Nanobody substitutions against a MerR family transcriptional regulator

The target is a MerR family transcriptional regulator, possibly a single domain of it.

Target sequence: MRVGALARQTGMTRDTIRFYERRGLISSRPSQDPSNSYRDYPDDTVDRLDMIAQARDAGMSIAELEVLVRVMETGDLETFDADRFLAGKIAEIKASIERSKRFVAVLEATRKALSRAVQ

Starting nanobody, numbered sequentially along the chain: DVQLVESGGGLVQAGGSLGLSCAASGTSGLILAVGWYRQAPGKQREMVATSFAFGGTIYADSAKGRFTISRDNAKNTVYLQMNSLKPEDTAVYYCNYFLYSSSRGFEEYWGQGTQVTVSS

Predicted structure:
């Protein structure tokens, strides 16, 4: 899959996709056509980018994503306390969920008040 | 539908070898992790080996140096080569797939298990 098709399917810019590749979050291969210099991405790259987007939306930094990918690339748990890192991120995300739930309640109350004002 | 079919279990003498396989069908999206777990009688299920989407592998301390996880993506199959088997390796071995797709989210699947028995 070429970067243009990948951008269309994910809604990401080509620059964003290339940035993620430079940071090691996705990978590509040289095109099999020797007459061009285009890069080909594996078909599962769409799902990788979707997962990256969800993690970013949940508040994970690029640096934190690089740590997770590196652990999954190497399997090295001896020099990095992956359990403590993941537990910390889970706690942060759980706290964010609770904040979002509180704000949904605010939005529901506002919608109800505005509906009454229109009546 | 996702189906996982384990095979390769059986009876083996201590010091021997077995190769397990797990053929998956109906999988789609990203395979985040695929691996092997085992459960001996009266014990909790434990991780033996895991292969991650990004190529890294993790082994339980009891498996390091003796067991090797590998994948054949064209066959959608994961393998566990078990060498230098010991009686304490006797267990039911399960394959596990952890998947992600935008349409279905996160999904986890377990095989039915294959018995490995190591006699002294």
């Amino acid at each position: 899959m070429r970067v243009g098709a990948l951008a269309r399917q994910t809604g990401m810019t080509r620059d964003t996709i290339r940035f993620y590749e430079r940071r090691g979050l996705i990978s590509s291969r040289p095109s099999q056509d020797p007459s061009n210099s285009y890069r080909d991405y594996p078909d599962d790259t769409v799902d990788r980018l979707d997962m990256i987007a969800q993690a970013r939306d949940a508040g994970m930094s690029i640096a934190e994503l690089e740590v997770l990918v590196r652990v999954m690339e190497t399997g090295d748990l001896e020099t990095f306390d992956a359990d403590r890192f993941l537990a910390g991120k889970i706690a942060e995300i759980k706290a964010s969920i609770e904040r979002s739930k509180r704000f949904v309640a605010v939005l529901e109350a506002t919608r109800k008040a505005l509906s009454r004002a229109v009546q | 539908d996702v189906q996982l079919v384990e095979s390769g279990g059986g009876l083996v003498q201590a010091g021997g070898s077995l190769g397990l396989s797990c053929a998956a069908s109906g999988t789609s999206g990203l395979i985040l992790a695929v691996g092997w777990y085992r459960q001996a009688p009266g014990k909790q299920r434990e991780m033996v080996a895991t292969s991650f989407a990004f190529g890294g592998t993790i082994y339980a301390d009891s498996a390091k140096g003796r067991f090797t996880i590998s994948r054949d993506n064209a066959k959608n199959t994961v393998y566990l080569q078990m060498n230098s088997l010991k009686p304490e390796d006797t267990a039911v071995y399960y394959c596990n797939y952890f998947l992600y797709s935008s349409s279905r989210g996160f999904e986890e699947y377990w095989g039915q298990g294959t018995q490995v028995t190591v006699s002294s």

All structures and binding effects here are computed rather than measured.

1. Q: Is T57A predicted to leave binding intact?

A: No, predicted binding is far weaker than for the starting design. The binder's T57, in CDR2, only grazes target T74 and G75, yet the alanine mutant cannot be placed reliably on the target. Such slight contacts do not explain the loss. Threonine may instead help hold the loop in shape.

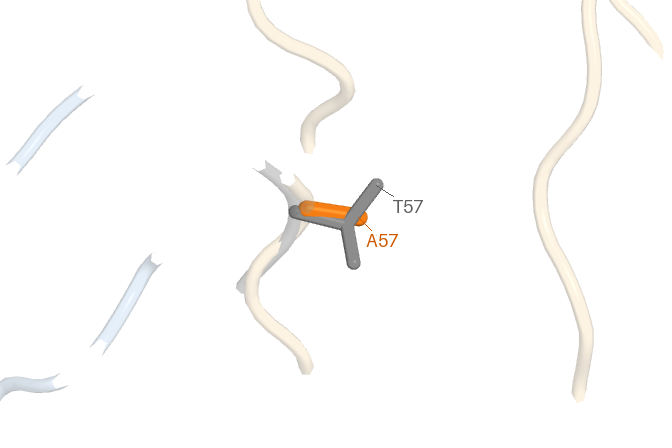
T57A is laid onto the earlier pose, with the old side chain gray and the new one orange; target residues, blue in close-ups, are too distant to appear here. These views use one predicted model apiece and draw its polar contacts as dashes; a bond that most other predictions lack is treated as absent in the text.

2. Q: Is L30F+L32S+F106H predicted to strengthen or weaken binding?

A: It is predicted to weaken it greatly, and no dependable pose emerges. In the starting binder, L30 of CDR1 rests against target D44 and R48, while L32 and CDR3's F106 both lie on target M51. Serine and histidine would give that methionine more polar neighbors, a plausible cost, though the three substitutions cannot be judged separately.

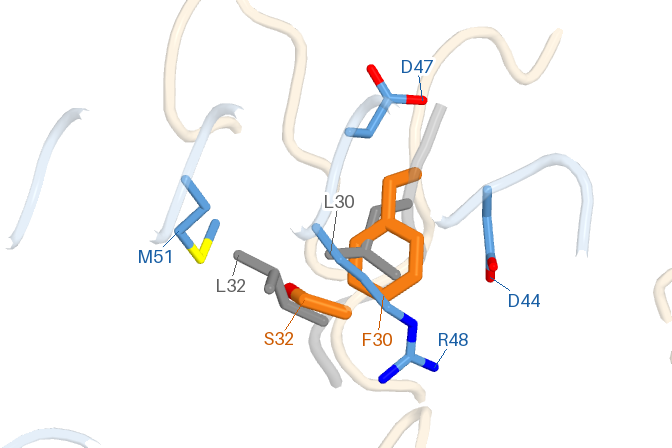
L30F and L32S are shown on the earlier pose beside target D44, D47, R48 and M51.

3. Q: True or false: F54G changes predicted binding very little.

A: False; predicted binding improves. The binder's F54, in CDR2, lies against target R48, V69, M72 and E73, whereas glycine only brushes M72 and E73. The backbone hydrogen bond from binder A53 to target R48 also disappears. Lost contacts do not explain a gain, but glycine's flexibility may let the loop settle more comfortably. This mutant becomes the best design so far.

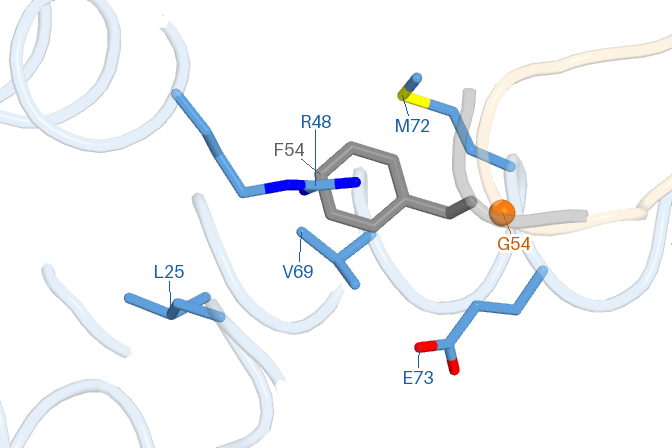
F54G is shown with target R48, V69, M72 and E73.

4. Q: Would you keep G54L+G55L or drop it?

A: Drop it; predicted binding suffers badly. Both binder glycines make only glancing contact with target M72 and E73, and with leucines in their place the model finds no convincing pose. Glycine allows backbone angles that leucine disfavors, so the double substitution may distort the CDR2 turn.

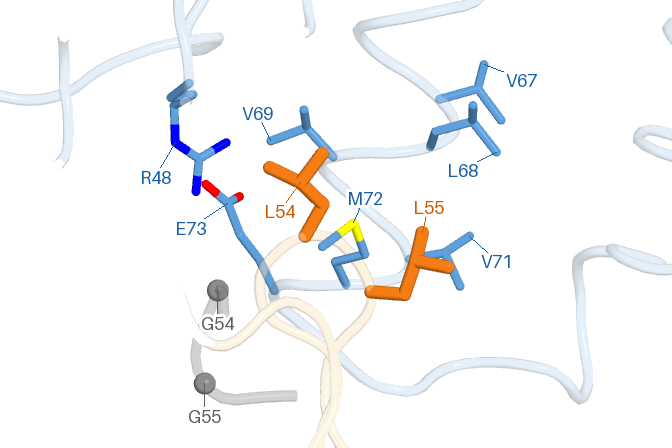
G54L and G55L are laid onto the earlier pose near target R48, V69, M72 and E73.

5. Q: Should T57S+Y100V+F106I bind worse than the best design so far?

A: Yes, it is predicted to bind far worse, with no reliable pose. The binder's Y100, in CDR3, sits against target D47, D50 and M51 and hydrogen-bonds to D50 and Q54. Valine has neither its reach nor its hydroxyl. The mutant also removes the F106 ring from target M51 and alters binder T57, already seen to be sensitive, so any of the three could be responsible.

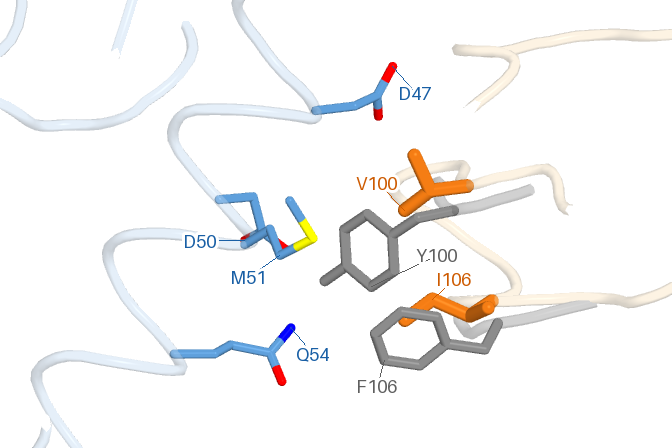
Y100V and F106I are shown on the earlier pose with target D47, D50, M51 and Q54.

6. Q: How would L32E+F52Y+I58L change the binder's engagement with the target?

A: It sharply weakens predicted engagement, leaving the pose uncertain. Beforehand, binder L32 contacts target M51, and in CDR2, F52 contacts target M72 and I58 contacts target G75 and L77. A carboxylate beside methionine, near the acidic D47 and D50, looks unfavorable. The added hydroxyl at 52 or the altered branching at 58 could also contribute.

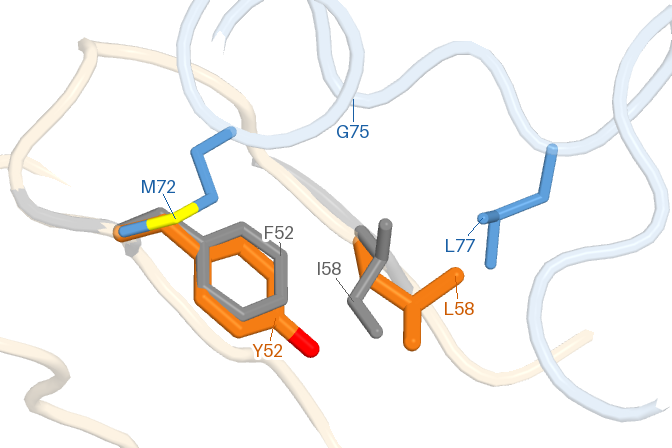
F52Y and I58L are laid onto the earlier pose beside target M72, G75 and L77.

7. Q: Is F52I+G54L expected to leave binding intact?

A: No, it impairs predicted binding. Binder I52 still meets target M72, and L54 covers target R48, V69, M72 and E73, as the original phenylalanine did. Binder I58, however, loses its contact with target G75. Filling the space at 54 may shift CDR2 unfavorably, or the ring at 52 may be missed.

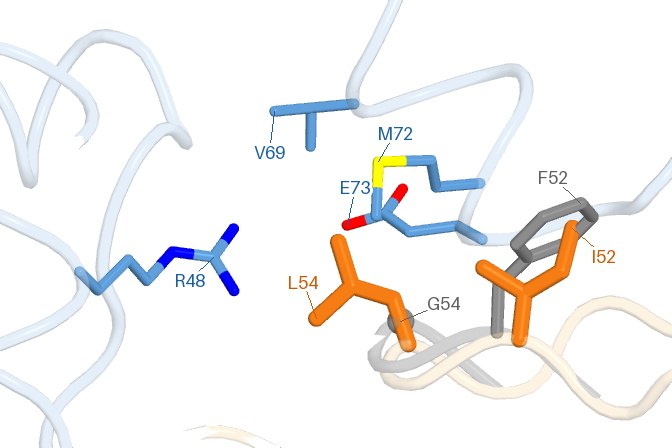
F52I and G54L are shown with target R48, V69, M72 and E73.

8. Q: Is F52Y+A53S+G54F predicted to strengthen or weaken binding?

A: It is predicted to weaken it severely, and the complex has no trustworthy pose. Before the change, binder F52 lies on target M72, A53 skims target R48 and M72, and G54 skims M72 and E73. The starting design docks with F54, which casts suspicion on the hydroxyls added at 52 and 53. Both mutants carrying F52Y lose their pose, though neither isolates it.

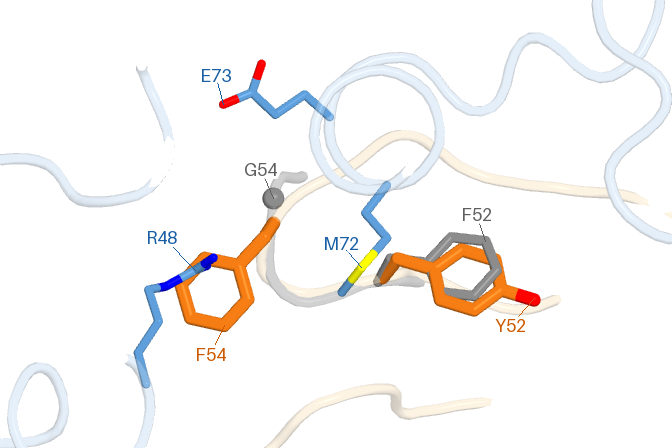
F52Y and G54F are shown on the earlier pose near target R48, M72 and E73.

9. Q: True or false: compared with the best design so far, A53G+S101V changes predicted binding very little.

A: False; predicted binding improves. Binder position 53 gives up its faint contact with target R48 and M72, and CDR3 position 101 only grazes target D47 as either serine or valine. Next door, binder S102 gains a hydrogen bond to D47. Valine, with its restricted backbone, may position CDR3 for that bond, although A53G could share the credit. Both substitutions are carried forward.

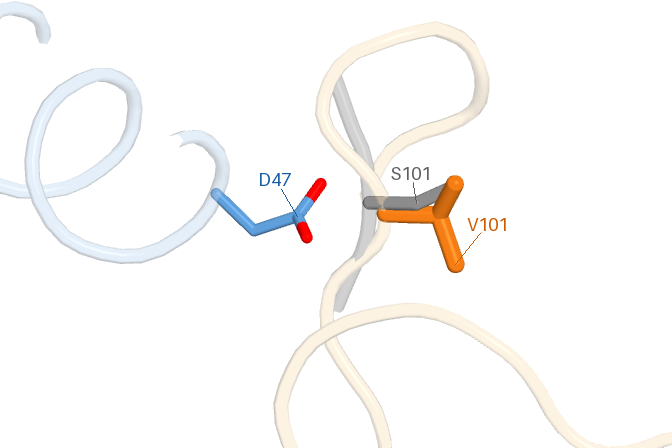
S101V is shown beside target D47.

10. Q: Would you keep L30W+L32V+S102R or drop it?

A: Keep it; predicted binding improves. Binder W30 retains the leucine's contacts with target D44 and R48 and extends to M51 and M72, while the smaller V32 moves from M51 to M72. Binder R102 loses serine's side-chain hydrogen bond to target D47 but keeps the backbone one, lies along V46, D47 and D50, and hydrogen-bonds to the backbone of Q9. A broad ring suits the methionines, and a positive charge suits the aspartates.

CDR2 rearranges too. Binder F52 leaves target M72 for T74 and G75, binder G56 loses its backbone hydrogen bonds to M72 and E73, and G54 bonds to the backbone of E73. The gain belongs to the three substitutions together, and this is now the best design so far.

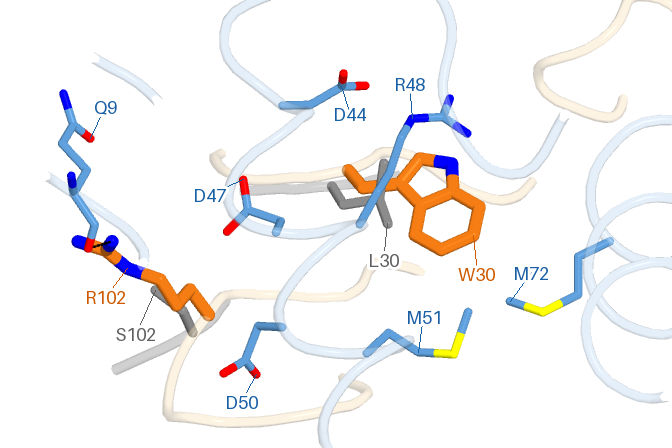
L30W and S102R are shown with target Q9, D44, D47, R48, D50, M51 and M72.

11. Q: Should R102G bind worse than the best design so far?

A: Yes, it is predicted to bind worse. Binder G102 keeps the backbone hydrogen bond to target D47 but loses the packing along V46, D47 and D50 and the bond to Q9. This single substitution shows that arginine outperforms glycine here, probably through its reach and its charge beside an acidic patch.

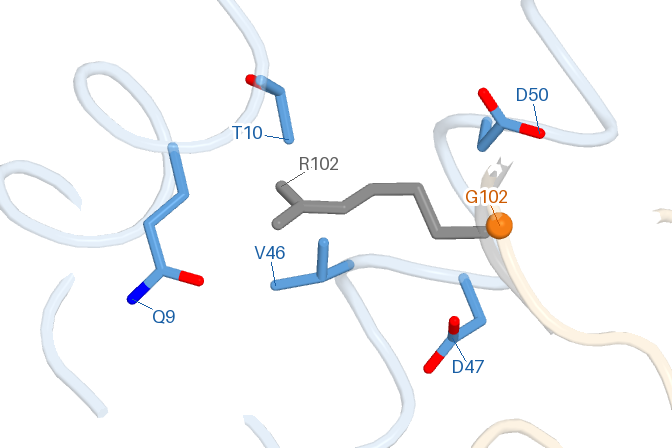
R102G is shown with target Q9, V46, D47 and D50.

12. Q: How would G54F+V101S change engagement with the target?

A: It weakens predicted engagement. Binder F54 again covers target R48, V69, M72 and E73, but the glycine's hydrogen bonds to E73 are gone. CDR2 returns toward its earlier arrangement, with F52 on target M72 and G56 bonded to the backbone of M72 and E73, while binder W30 and V32 lose M72. Binder position 101 grazes target D47 either way. Either substitution could account for the decline.

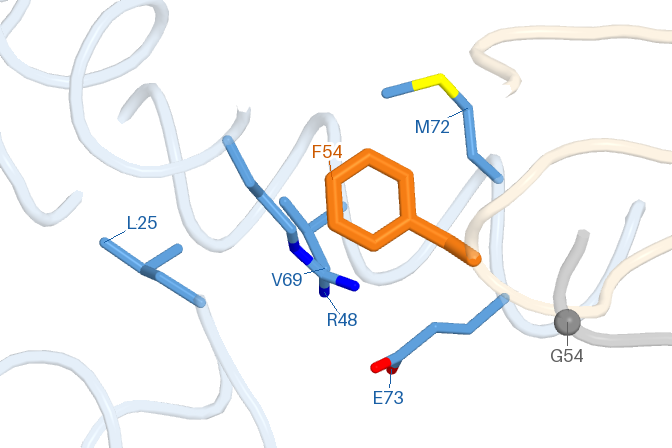
G54F is shown with target L25, R48, V69, M72 and E73.

13. Q: Is V32I+G53S+G54F predicted to leave binding intact?

A: Yes, predicted binding is essentially untouched. Binder F54 rests on target V69, M72 and E73, while I32 only brushes M72 and S53 brushes R48. Once more, binder W30 loses target M72 as F52 and G56 regain their earlier contacts. Phenylalanine at 54 is therefore tolerable in this combination, perhaps because one set of contacts offsets the other. The best design so far is unchanged.

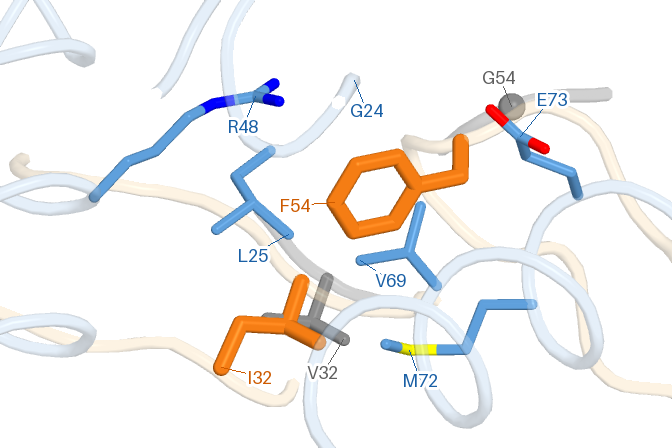
V32I and G54F are shown near target R48, V69, M72 and E73.

14. Q: Is V32I+G54F+V101S predicted to strengthen or weaken binding?

A: It is predicted to weaken it. Binder I32 makes no lasting target contact, F54 lies on target R48, V69, M72 and E73, and CDR2 shifts much as in mutant 13. That mutant differs only in having S53 and V101. Since both mutants with V101S fare worse, valine may matter at 101, although its faint contact with target D47 does not explain why.

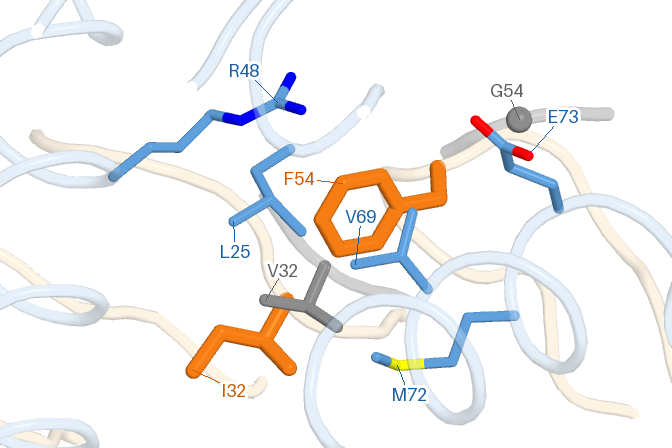
V32I and G54F are shown with target L25, R48, V69, M72 and E73.

15. Q: True or false: G53S changes predicted binding very little.

A: True; the prediction is about the same. Binder G53 grazes target E73, and serine adds only light touches on R48 and M72. The position seems to accept either small residue, and glycine stays. This also suggests that V101, more than S53, separates mutant 13 from mutant 14.

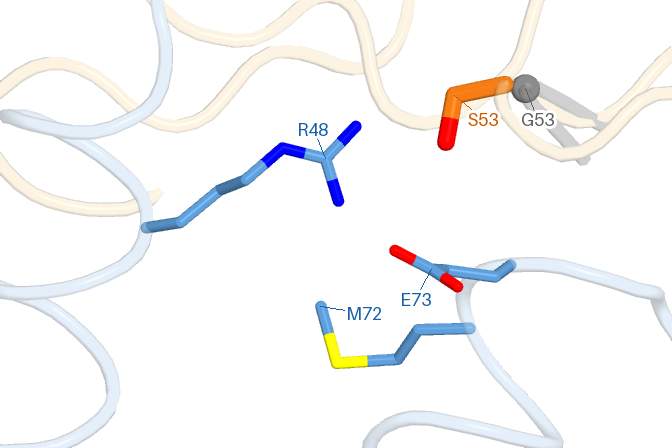
G53S is shown beside target R48, M72 and E73.

16. Q: Would you keep G54I+R102S or drop it?

A: Drop it; predicted binding falls steeply, and no credible pose remains. Branched isoleucine may disturb the backbone geometry with which binder G54 bonds to target E73. Serine at binder position 102 lacks arginine's charge and its reach to target Q9 and V46. Earlier designs dock with S102, so isoleucine or the combination is the likelier cause of the lost pose.

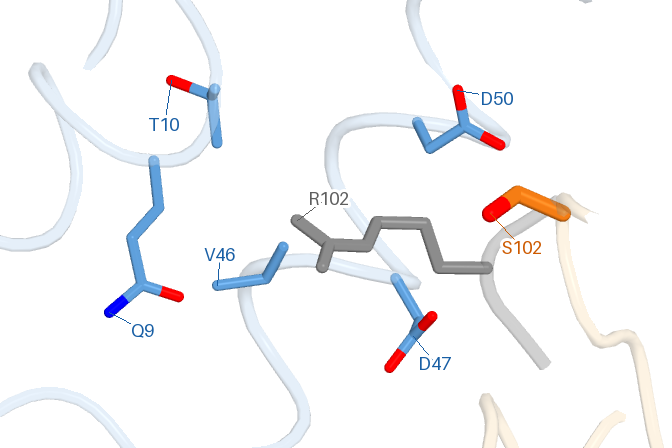
R102S is laid onto the earlier pose with target Q9, V46, D47 and D50.

The best design overall is mutant 10, which carries L30W+L32V+A53G+F54G+S101V+S102R. It is predicted to bind far better than the starting nanobody, with moderate confidence in the modelled interface.

Final sequence: DVQLVESGGGLVQAGGSLGLSCAASGTSGWIVAVGWYRQAPGKQREMVATSFGGGGTIYADSAKGRFTISRDNAKNTVYLQMNSLKPEDTAVYYCNYFLYVRSRGFEEYWGQGTQVTVSS

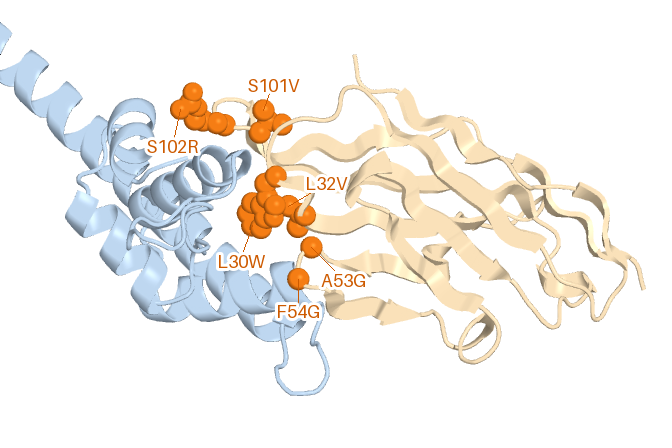
The whole final complex shows the target in pale blue and the binder in pale orange, with side chains that differ from the start as orange spheres.

Against this target, the predictions favor nonpolar cover for its M51 and M72 and polar partners for its acidic D47 and D50. The binder's large W30 spans both methionines, joined by F106 and, at M72, a compact V32. In CDR3, Y100 supplies a ring for packing and hydrogen bonds to target D50 and Q54. The long, positive R102 reaches across the aspartates to target Q9, and the backbone of binder S103 bonds to D50. Valine appears preferable to serine at binder position 101, probably for loop shape.

In CDR2, the predictions favor a small residue at 53 and glycine at 54, whose backbone bonds to target E73, with F52 and I58 lying along the target's stretch from E73 to L77. Phenylalanine at 54 is tolerated in one combination, but no bulky replacement for the glycine brings a gain. The predictions argue against alanine at binder position 57, despite threonine's slight contact, and against glycine at 102. More tentatively, because these changes come only in combinations, they argue against polar residues at 32, tyrosine at 52, leucine at 55, and removing the aromatic rings at 100 and 106.